# An antibody Fv against a DUF2508 domain-containing protein: the interface, residue by residue

Target, a DUF2508 domain-containing protein from Thermosediminibacter: MKKGFNGGSAELERILLEEIEKAKQEMQLAEKAFQWVQNDPEEVDAALSRMEAALARYNFLIRQAKAMRITIDKITMYSQLLQ

Starting design, an antibody Fv with one heavy-chain and one light-chain variable domain: VH: QVQLVQSGAEVKKPGSSVKVSCKASGGTLSDSFVSWVRQAPGQGLEWMGWIMPFLGLANYAQKFQGRVIITADESSNTAYMELNSLKSEDTAVYYCAKIDILVEITPFSVTYDRTEIWGQGTMVTVSS VL: DIVLTQTPLSLPVSLGDQASISCRSSQSLLDSEGNTFLHWYLQKPGQSPKLLIYKVSNRYSGVPDRFSGSGSGTDFTLKISRVEAEDLGVYFCSQDLKFPRITFGAGTKLELK

This is the structural model for those sequences.
Amino acid sequence: MKKGFNGGSAELERILLEEIEKAKQEMQLAEKAFQWVQNDPEEVDAALSRMEAALARYNFLIRQAKAMRITIDKITMYSQLLQ
Amino acid sequence: QVQLVQSGAEVKKPGSSVKVSCKASGGTLSDSFVSWVRQAPGQGLEWMGWIMPFLGLANYAQKFQGRVIITADESSNTAYMELNSLKSEDTAVYYCAKIDILVEITPFSVTYDRTEIWGQGTMVTVSS
Amino acid sequence: DIVLTQTPLSLPVSLGDQASISCRSSQSLLDSEGNTFLHWYLQKPGQSPKLLIYKVSNRYSGVPDRFSGSGSGTDFTLKISRVEAEDLGVYFCSQDLKFPRITFGAGTKLELK
């Protein structure tokens, strides 16, 4: 059960931008993990599933940000500031 | 095919609280915005707040800030609206609405399409 | 908050009449991407509101083509070319320029003379 977080518009935007960055980092980690996978079919399937899930979550969060009128430029700028 | 079913009518005393449920079937609330809107008898529509259940992010209309709590339970596919410190002016039908925004991005444009499903409404009567 | 002012508040008609309902916004509903976030709802007696028109002029699924929306900036109009009995009820304009935040107009009751 998730309790709704009550915050102002700027705080909600920051939280969503942080979740997008976390999803991007998981996508990058999943890609690196796939590069180290040996020729075991079960390990390959697991790595592909992780990559697909990471990409799906990232794309979903981007769509939610756009629904809330957060621009792609703001998302990109936020990611660059954290590097 | 998606339906929202709300909990039944309630009669409350001033100063008490009410919690209205909004259960989805035929689809998930997890990837939607869920809004709560009320309508006093013979009056117009008044937006109360929303939740994005996947992240638990909520935002409230200023009028209800401090009195309303909107939550969601993803395991039961149910959203909730709790209104505290009830007054006679809170007598109204309370609606939930599932709002899906489809954002399509092309090299030429960004378009926003929309679908909405509304619950049947829950009458809350506040009287002594 | 953005205020929406609807006129008239009551619109008596005969079946077959053309009807026109106005909604004026206290500020522009146009965003920087060229989208205008003004919507129209119909609420029939005893029912929840139903979306009719979104983004000024787009008819929602299942909405007859006798309904049309127009306008820009701060001034918007909903037209019904030939009123039928099923069209009676209360019409609301709505805006969500800062989605998910929403405001509604006070409503226009379409009723028989």

Residues are numbered sequentially along each chain as shown, not by an antibody numbering scheme. All structures and binding outcomes described here are computed; none has been measured.

## The site

The binding site on the target has two parts. One is the flexible start of the chain, from Met1 to Gly8, which is rich in glycine and carries Lys2 and Lys3. The other is a helical surface where greasy residues (Leu12, Ile15, Phe60, Leu61, Ala67, Met68) sit among polar and positively charged ones (Arg57, Arg63, Gln64, Lys66), with Arg69 just beyond.

In the starting design, heavy-chain CDR-H2 does much of the work. Leu57 rests on target Phe5, Leu12 and Ile15, while Gly56 and Ala58 pair backbone to backbone with target Phe5. The neighboring framework, from Ile70 to Asp73, runs along target Met1 to Gly4. Heavy-chain Phe33 and Trp50 cover target Met68. The light-chain contributes two acids, Glu33 facing target Lys66 and Asp96 facing target Arg69, along with Phe37 and Phe99 against Arg69.

## The heavy-chain loops

Trial 1 makes the heavy-chain double mutation p.Asp31Phe/p.Val103Glu. Predicted binding is far weaker, and the starting design remains the incumbent. Asp31, in CDR-H1, lies against target Phe60. Val103, in CDR-H3, makes a backbone hydrogen bond to target Arg63 and touches Lys66. The model does not place either new side chain reliably. The contacts leave the loss unexplained: on charge alone, a glutamate near Arg63 and Lys66 should be welcome. Nor can the two mutations be told apart.

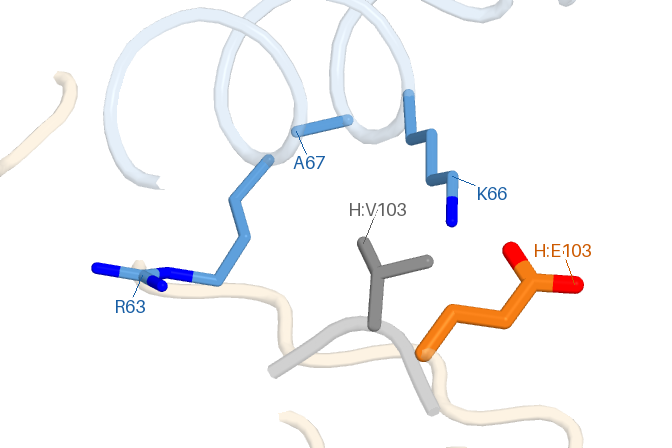
Close-up of heavy-chain p.Val103Glu, with the old side chain in gray, the new one in orange, and target residues Arg63, Lys66 and Ala67 in blue. Throughout, dashed lines are the polar contacts of just the one model drawn; the discussion ignores those that don't recur across predictions.

Trial 2 makes heavy-chain p.Leu55Pro in CDR-H2. The variant is predicted to bind more weakly, so the incumbent stays. Leu55 reaches target Leu61 and the side of Glu19; the position of the new proline is uncertain. Proline is shorter and more rigid than leucine, and probably fills this greasy spot less well.

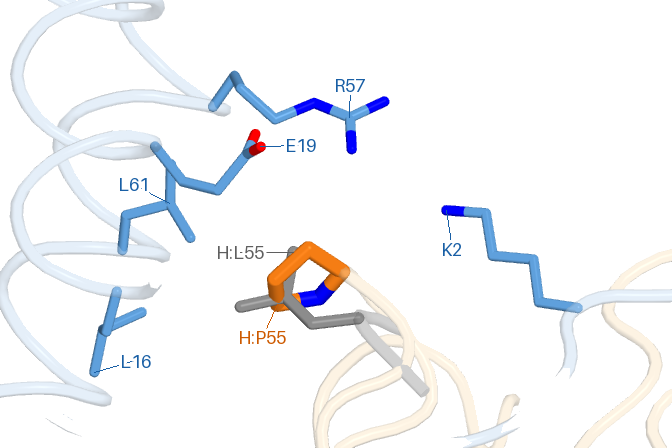
Close-up of heavy-chain p.Leu55Pro, with target residues Lys2, Leu16, Glu19, Arg57 and Leu61.

Trial 3 makes heavy-chain p.Tyr112Trp in CDR-H3. The predicted effect is negative, and the incumbent is kept. Tyr112 makes only slight contact with target Lys66, and the tryptophan has no dependable placement. Tryptophan is bulkier and lacks tyrosine's hydroxyl. Either difference might matter, but the contacts do not show which.

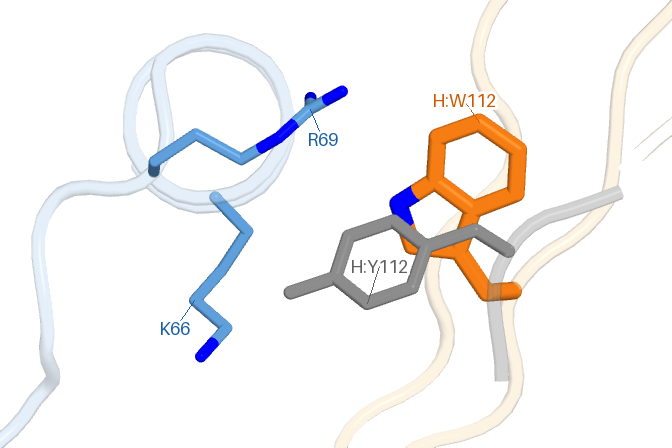
Close-up of heavy-chain p.Tyr112Trp, with target residues Lys66 and Arg69.

## The light-chain and the edge of CDR-H3

Trial 4 makes light-chain p.Asn58Asp in CDR-L2. Predicted binding is essentially unchanged, and the mutation is not carried forward. Neither the asparagine nor the aspartate has a lasting contact with the target, which fits the flat result.

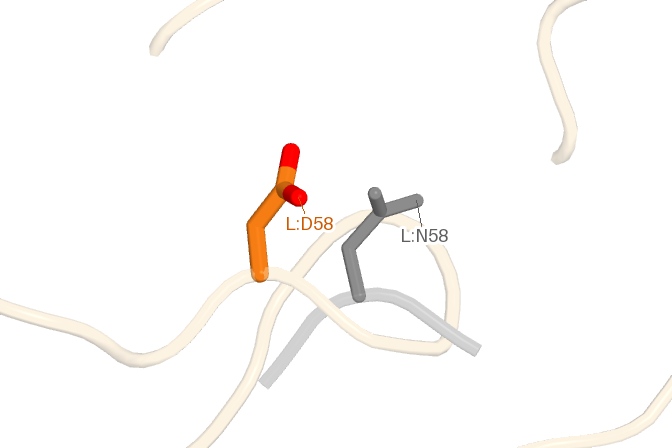
Close-up of light-chain p.Asn58Asp, where no target residue is close enough to be drawn.

Trial 5 combines heavy-chain p.Asp31Glu/light-chain p.Phe99Met. The model sees about the same binding, and the incumbent stands. Glu31 keeps the contact with target Phe60 and the same negative charge. In CDR-L3, Phe99 lies on target Arg69, whereas Met99 shifts to Met68. Both replacements resemble the originals in character, which may be why little changes, although two opposing effects could also cancel.

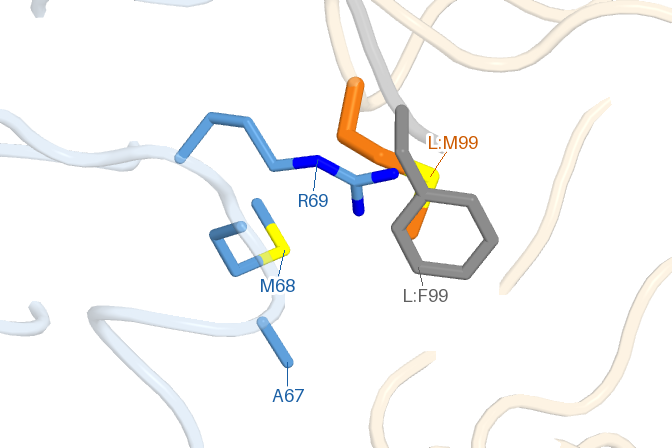
Close-up of light-chain p.Phe99Met, with target residues Ala67, Met68 and Arg69.

Trial 6 makes heavy-chain p.Leu102Pro in CDR-H3. The predicted effect is neutral, and the incumbent is retained. Position 102 has no steady contact with the target before or after, so the loop seems to tolerate proline here.

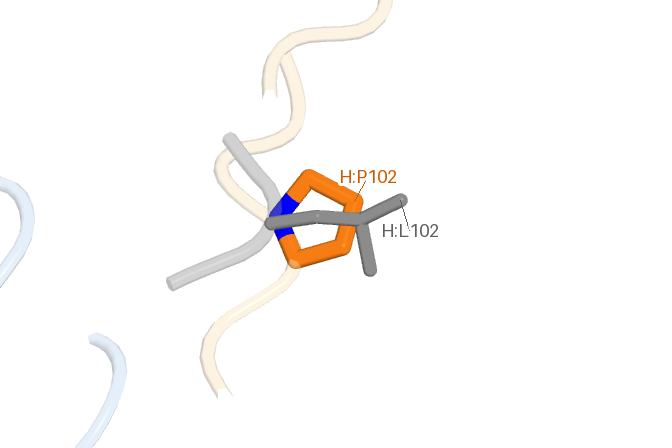
Close-up of heavy-chain p.Leu102Pro, where no target residue is close enough to be drawn.

Trial 7 combines heavy-chain p.Tyr112Leu/light-chain p.Glu33Lys. The pair is much less likely to bind, by the model, and the incumbent is unchanged. Tyr112 again starts with a light touch on target Lys66, while Glu33, in CDR-L1, forms a salt bridge with that same lysine. Neither replacement settles into a clear position. Lysine at position 33 would set like charge against like, a probable contributor, but the share owed to Leu112 is unknown.

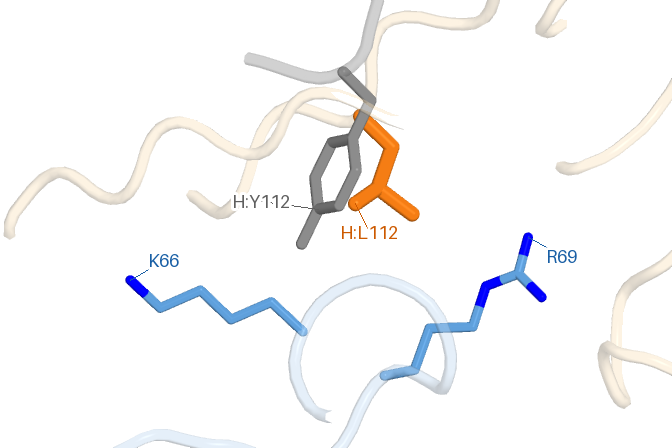
Close-up of heavy-chain p.Tyr112Leu, with target residues Lys66 and Arg69.

## CDR-H1 and CDR-H2 over the start of the target

Trial 8 makes the heavy-chain double mutation p.Asp31His/p.Phe54Val. It is predicted to bind more tightly, and the variant becomes the new incumbent, so both mutations are carried forward. His31 still lies against target Phe60. Val54 keeps the backbone hydrogen bond to Lys2 and the contact with Phe60, but gives up the contacts that Phe54 made with Arg57 and Leu61. On the light-chain, Leu97 gains a backbone hydrogen bond to Arg69, while Phe99 moves off that residue. These changes do not clearly account for the gain, and it cannot be assigned to either mutation.

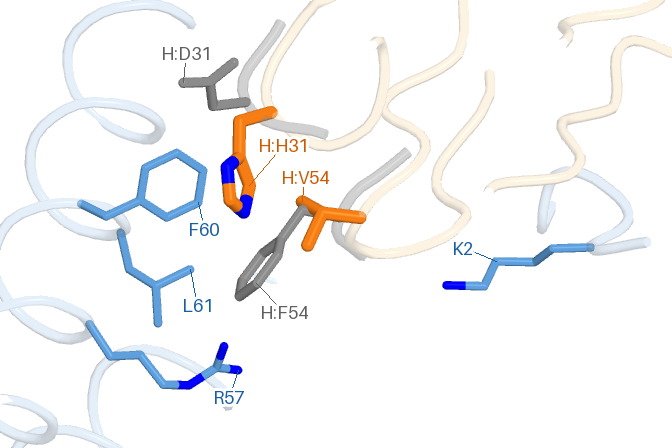
Close-up of heavy-chain p.Asp31His/p.Phe54Val, with target residues Lys2, Arg57, Phe60 and Leu61.

Trial 9 makes the heavy-chain double mutation p.Gly56Leu/p.Asn59Thr on this new background. Predicted binding is weaker, and the incumbent holds. The direct contacts survive: Leu56 keeps the backbone pairing with target Phe5, and Thr59, like Asn59, hydrogen-bonds through its side chain to the backbone of Gly7 and touches Leu12. The losses are nearby, where heavy-chain Thr71 leaves Lys3 and Asp73 leaves Met1. Leucine adds bulk where glycine has none, and may crowd this edge.

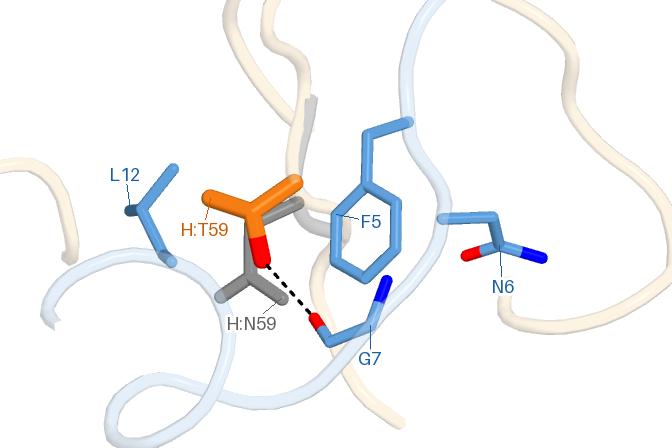
Close-up of heavy-chain p.Asn59Thr, with target residues Phe5, Asn6, Gly7 and Leu12.

## Light-chain Phe99 and the helix-facing side of CDR-H2

Trial 10 makes light-chain p.Phe99Trp. The result is a large predicted loss, leaving the incumbent in place. In the incumbent, Phe99 rests on target Ala67; the tryptophan finds no well-defined position. Its extra size is a likely problem, since the slimmer methionine of trial 5 comes at no visible cost.

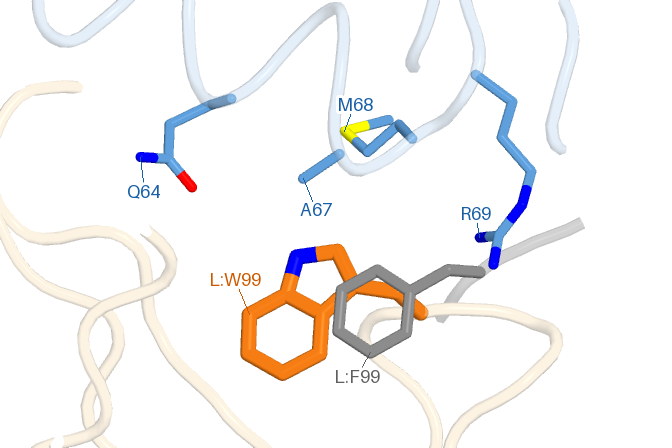
Close-up of light-chain p.Phe99Trp, with target residues Gln64, Ala67, Met68 and Arg69.

Trial 11 makes the heavy-chain double mutation p.Ile51Glu/p.Leu55Trp. The model expects weaker binding, and the incumbent stays. Ile51 only grazes target Gly4, and Glu51 has no lasting contact. Trp55 gains a good deal, touching Leu12, Ile15, Leu16, Glu19 and Leu61 and hydrogen-bonding to Gln64. Meanwhile, heavy-chain Val54 loses Phe60, and Asn59 loses both Gly7 and Leu12. The large ring system may push its neighbors aside, though the Ile51 change is not separated from it. More contacts at one residue need not mean a better interface.

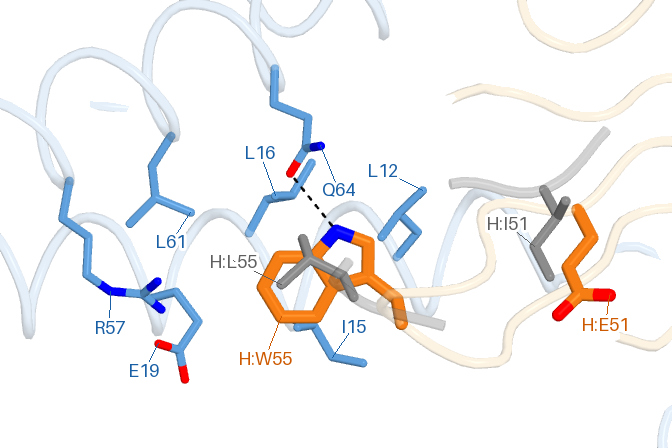
Close-up of heavy-chain p.Ile51Glu/p.Leu55Trp, with target residues Leu12, Ile15, Leu16, Glu19, Arg57, Leu61 and Gln64.

Trial 12 makes light-chain p.Phe99Asp. Predicted binding is much weaker, and the incumbent remains. Phe99 again starts on target Ala67, and the aspartate's place is unclear. A small, charged side chain is a poor substitute for a greasy ring against alanine, which probably underlies the loss.

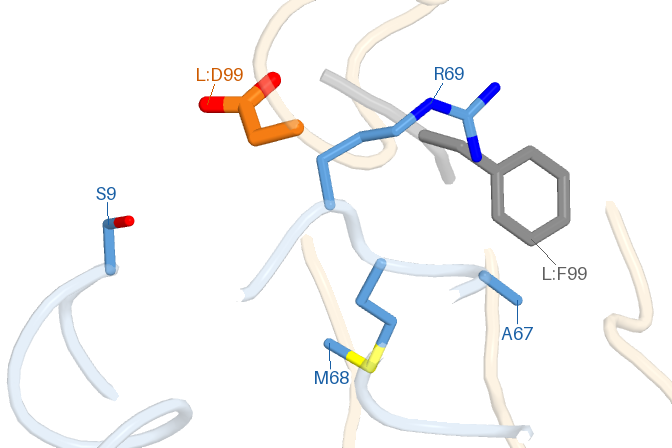
Close-up of light-chain p.Phe99Asp, laid onto the earlier design's pose, with target residues Ser9, Ala67, Met68 and Arg69.

## The backbone pairing and the Gln64 to Arg69 stretch

Trial 13 combines heavy-chain p.Gly56Asn/light-chain p.Ser32Thr. The pair is less likely to bind, by the model, and the incumbent is kept. Gly56 pairs backbone to backbone with target Phe5; Asn56 loses that bond and only brushes Lys2, Lys3, Gly4 and Phe5. Heavy-chain Asp73 also leaves Met1. Light-chain position 32 has no steady contact in either form, so the lost pairing is the likelier cause, though not an isolated one.

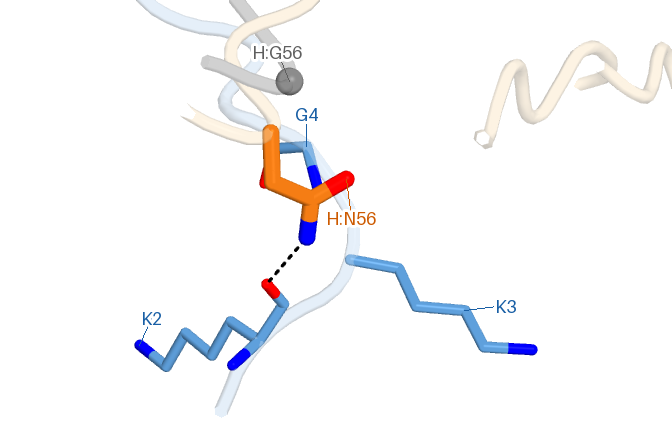
Close-up of heavy-chain p.Gly56Asn, with target residues Lys2, Lys3 and Gly4.

Trial 14 combines heavy-chain p.Tyr112Lys/light-chain p.Leu97Arg. The predicted effect is strongly negative, and the incumbent stands. Tyr112 lightly touches target Lys66, Ala67 and Arg69, and Leu97 makes its backbone hydrogen bond to Arg69. Neither new side chain is placed with assurance. Both add positive charge beside a positively charged patch, so repulsion is a reasonable inference for the pair.

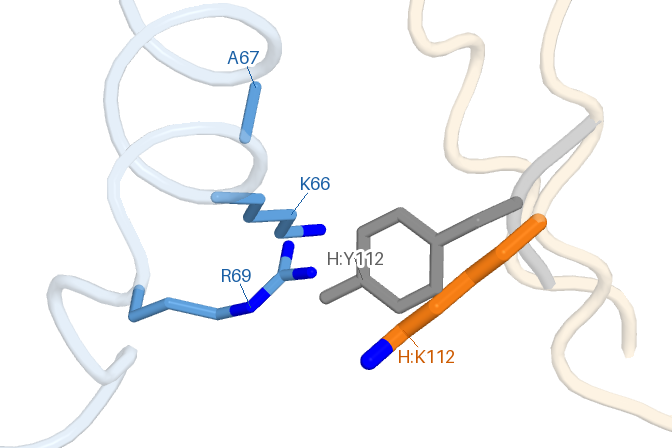
Close-up of heavy-chain p.Tyr112Lys, with target residues Lys66, Ala67 and Arg69.

Trial 15 makes heavy-chain p.Met52Glu in CDR-H2. The model gives a large predicted gain, and the variant replaces the incumbent. Met52 makes only loose contact with target Gln64 and Met68, whereas Glu52 both hydrogen-bonds to Gln64 and lies against it. A polar side chain plausibly suits this polar neighbor better. Elsewhere, heavy-chain Leu55 gains Phe60, Ala58 gains backbone pairing with Gly7, and light-chain Phe99 regains Arg69. Heavy-chain Val103 gives up its backbone bond to Arg63 and its contact with Ala67.

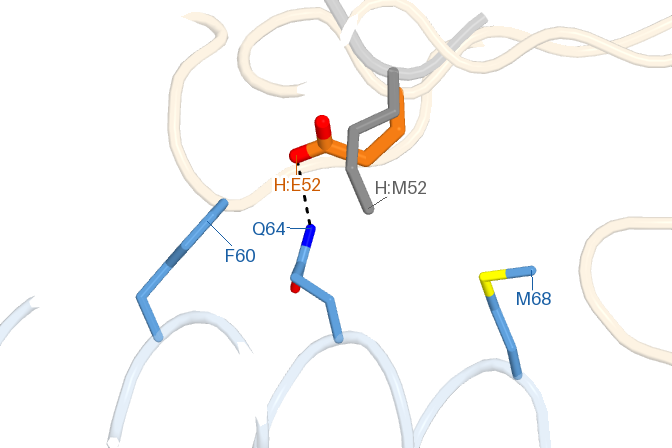
Close-up of heavy-chain p.Met52Glu, with target residues Phe60, Gln64 and Met68.

Trial 16 combines heavy-chain p.Ile101Pro/light-chain p.Asp96Ile. It is predicted to bind far more weakly, and the incumbent is unchanged. Ile101 makes a backbone hydrogen bond to target Arg63 and touches Ala67. Asp96 holds Arg69 through both a backbone hydrogen bond and a salt bridge. The replacements have no trustworthy placement. Isoleucine carries no charge to answer Arg69, a probable part of the loss, but the proline may matter as well.

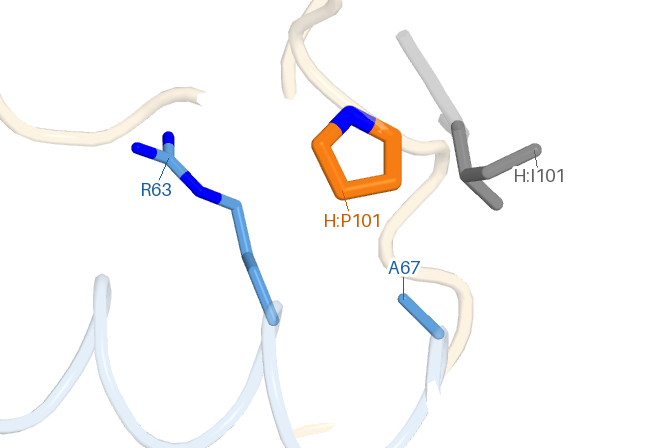
Close-up of heavy-chain p.Ile101Pro, with target residues Arg63 and Ala67.

## The final design

The overall best is the variant from trial 15, which carries heavy-chain p.Asp31His/p.Met52Glu/p.Phe54Val. Its predicted binding is far stronger than that of the starting design, and its modelled interface is held with moderate confidence.

Final design: VH: QVQLVQSGAEVKKPGSSVKVSCKASGGTLSHSFVSWVRQAPGQGLEWMGWIEPVLGLANYAQKFQGRVIITADESSNTAYMELNSLKSEDTAVYYCAKIDILVEITPFSVTYDRTEIWGQGTMVTVSS VL: DIVLTQTPLSLPVSLGDQASISCRSSQSLLDSEGNTFLHWYLQKPGQSPKLLIYKVSNRYSGVPDRFSGSGSGTDFTLKISRVEAEDLGVYFCSQDLKFPRITFGAGTKLELK

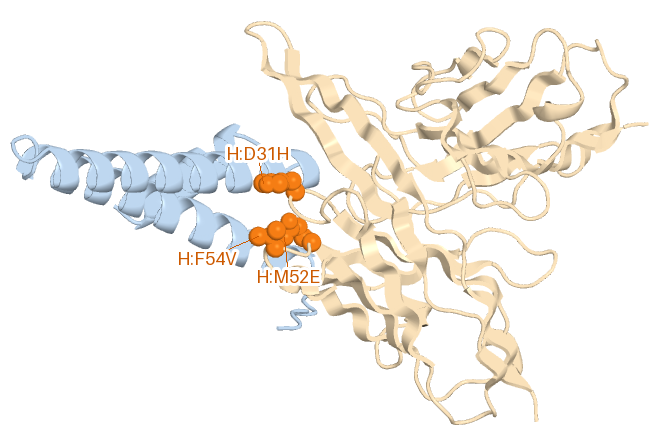
The whole final complex, with the target in pale blue, the binder in pale orange, and the side chains that differ from the start as orange spheres.

## What this target wants from a binder

The predictions favor a heavy-chain CDR-H2 that pairs with the target's flexible start through its backbone and meets the helices with side chains of moderate size. Glycine at 56 looks best left alone, since both pairs that replace it lose. Leucine suits 55: proline is worse by itself, and tryptophan is worse alongside another mutation. Glutamate at 52, facing target Gln64, has the clearest support because it was tested singly. Histidine at 31 and valine at 54 are favored only as a pair.

Around target Lys66 and Arg69, the predictions favor acids at light-chain 33 and 96 and advise against added positive charge, though every test of this involves paired mutations. Light-chain 99 wants a greasy side chain of middling size; phenylalanine serves, methionine appears tolerable, and tryptophan and aspartate are best avoided. Tyrosine is the safest choice at heavy-chain 112. Heavy-chain 102 and light-chain 58 touch nothing steadily, and the single changes tried there make little predicted difference. One loose end is heavy-chain Lys19, which sits near target Lys2 with like charge and remains untested.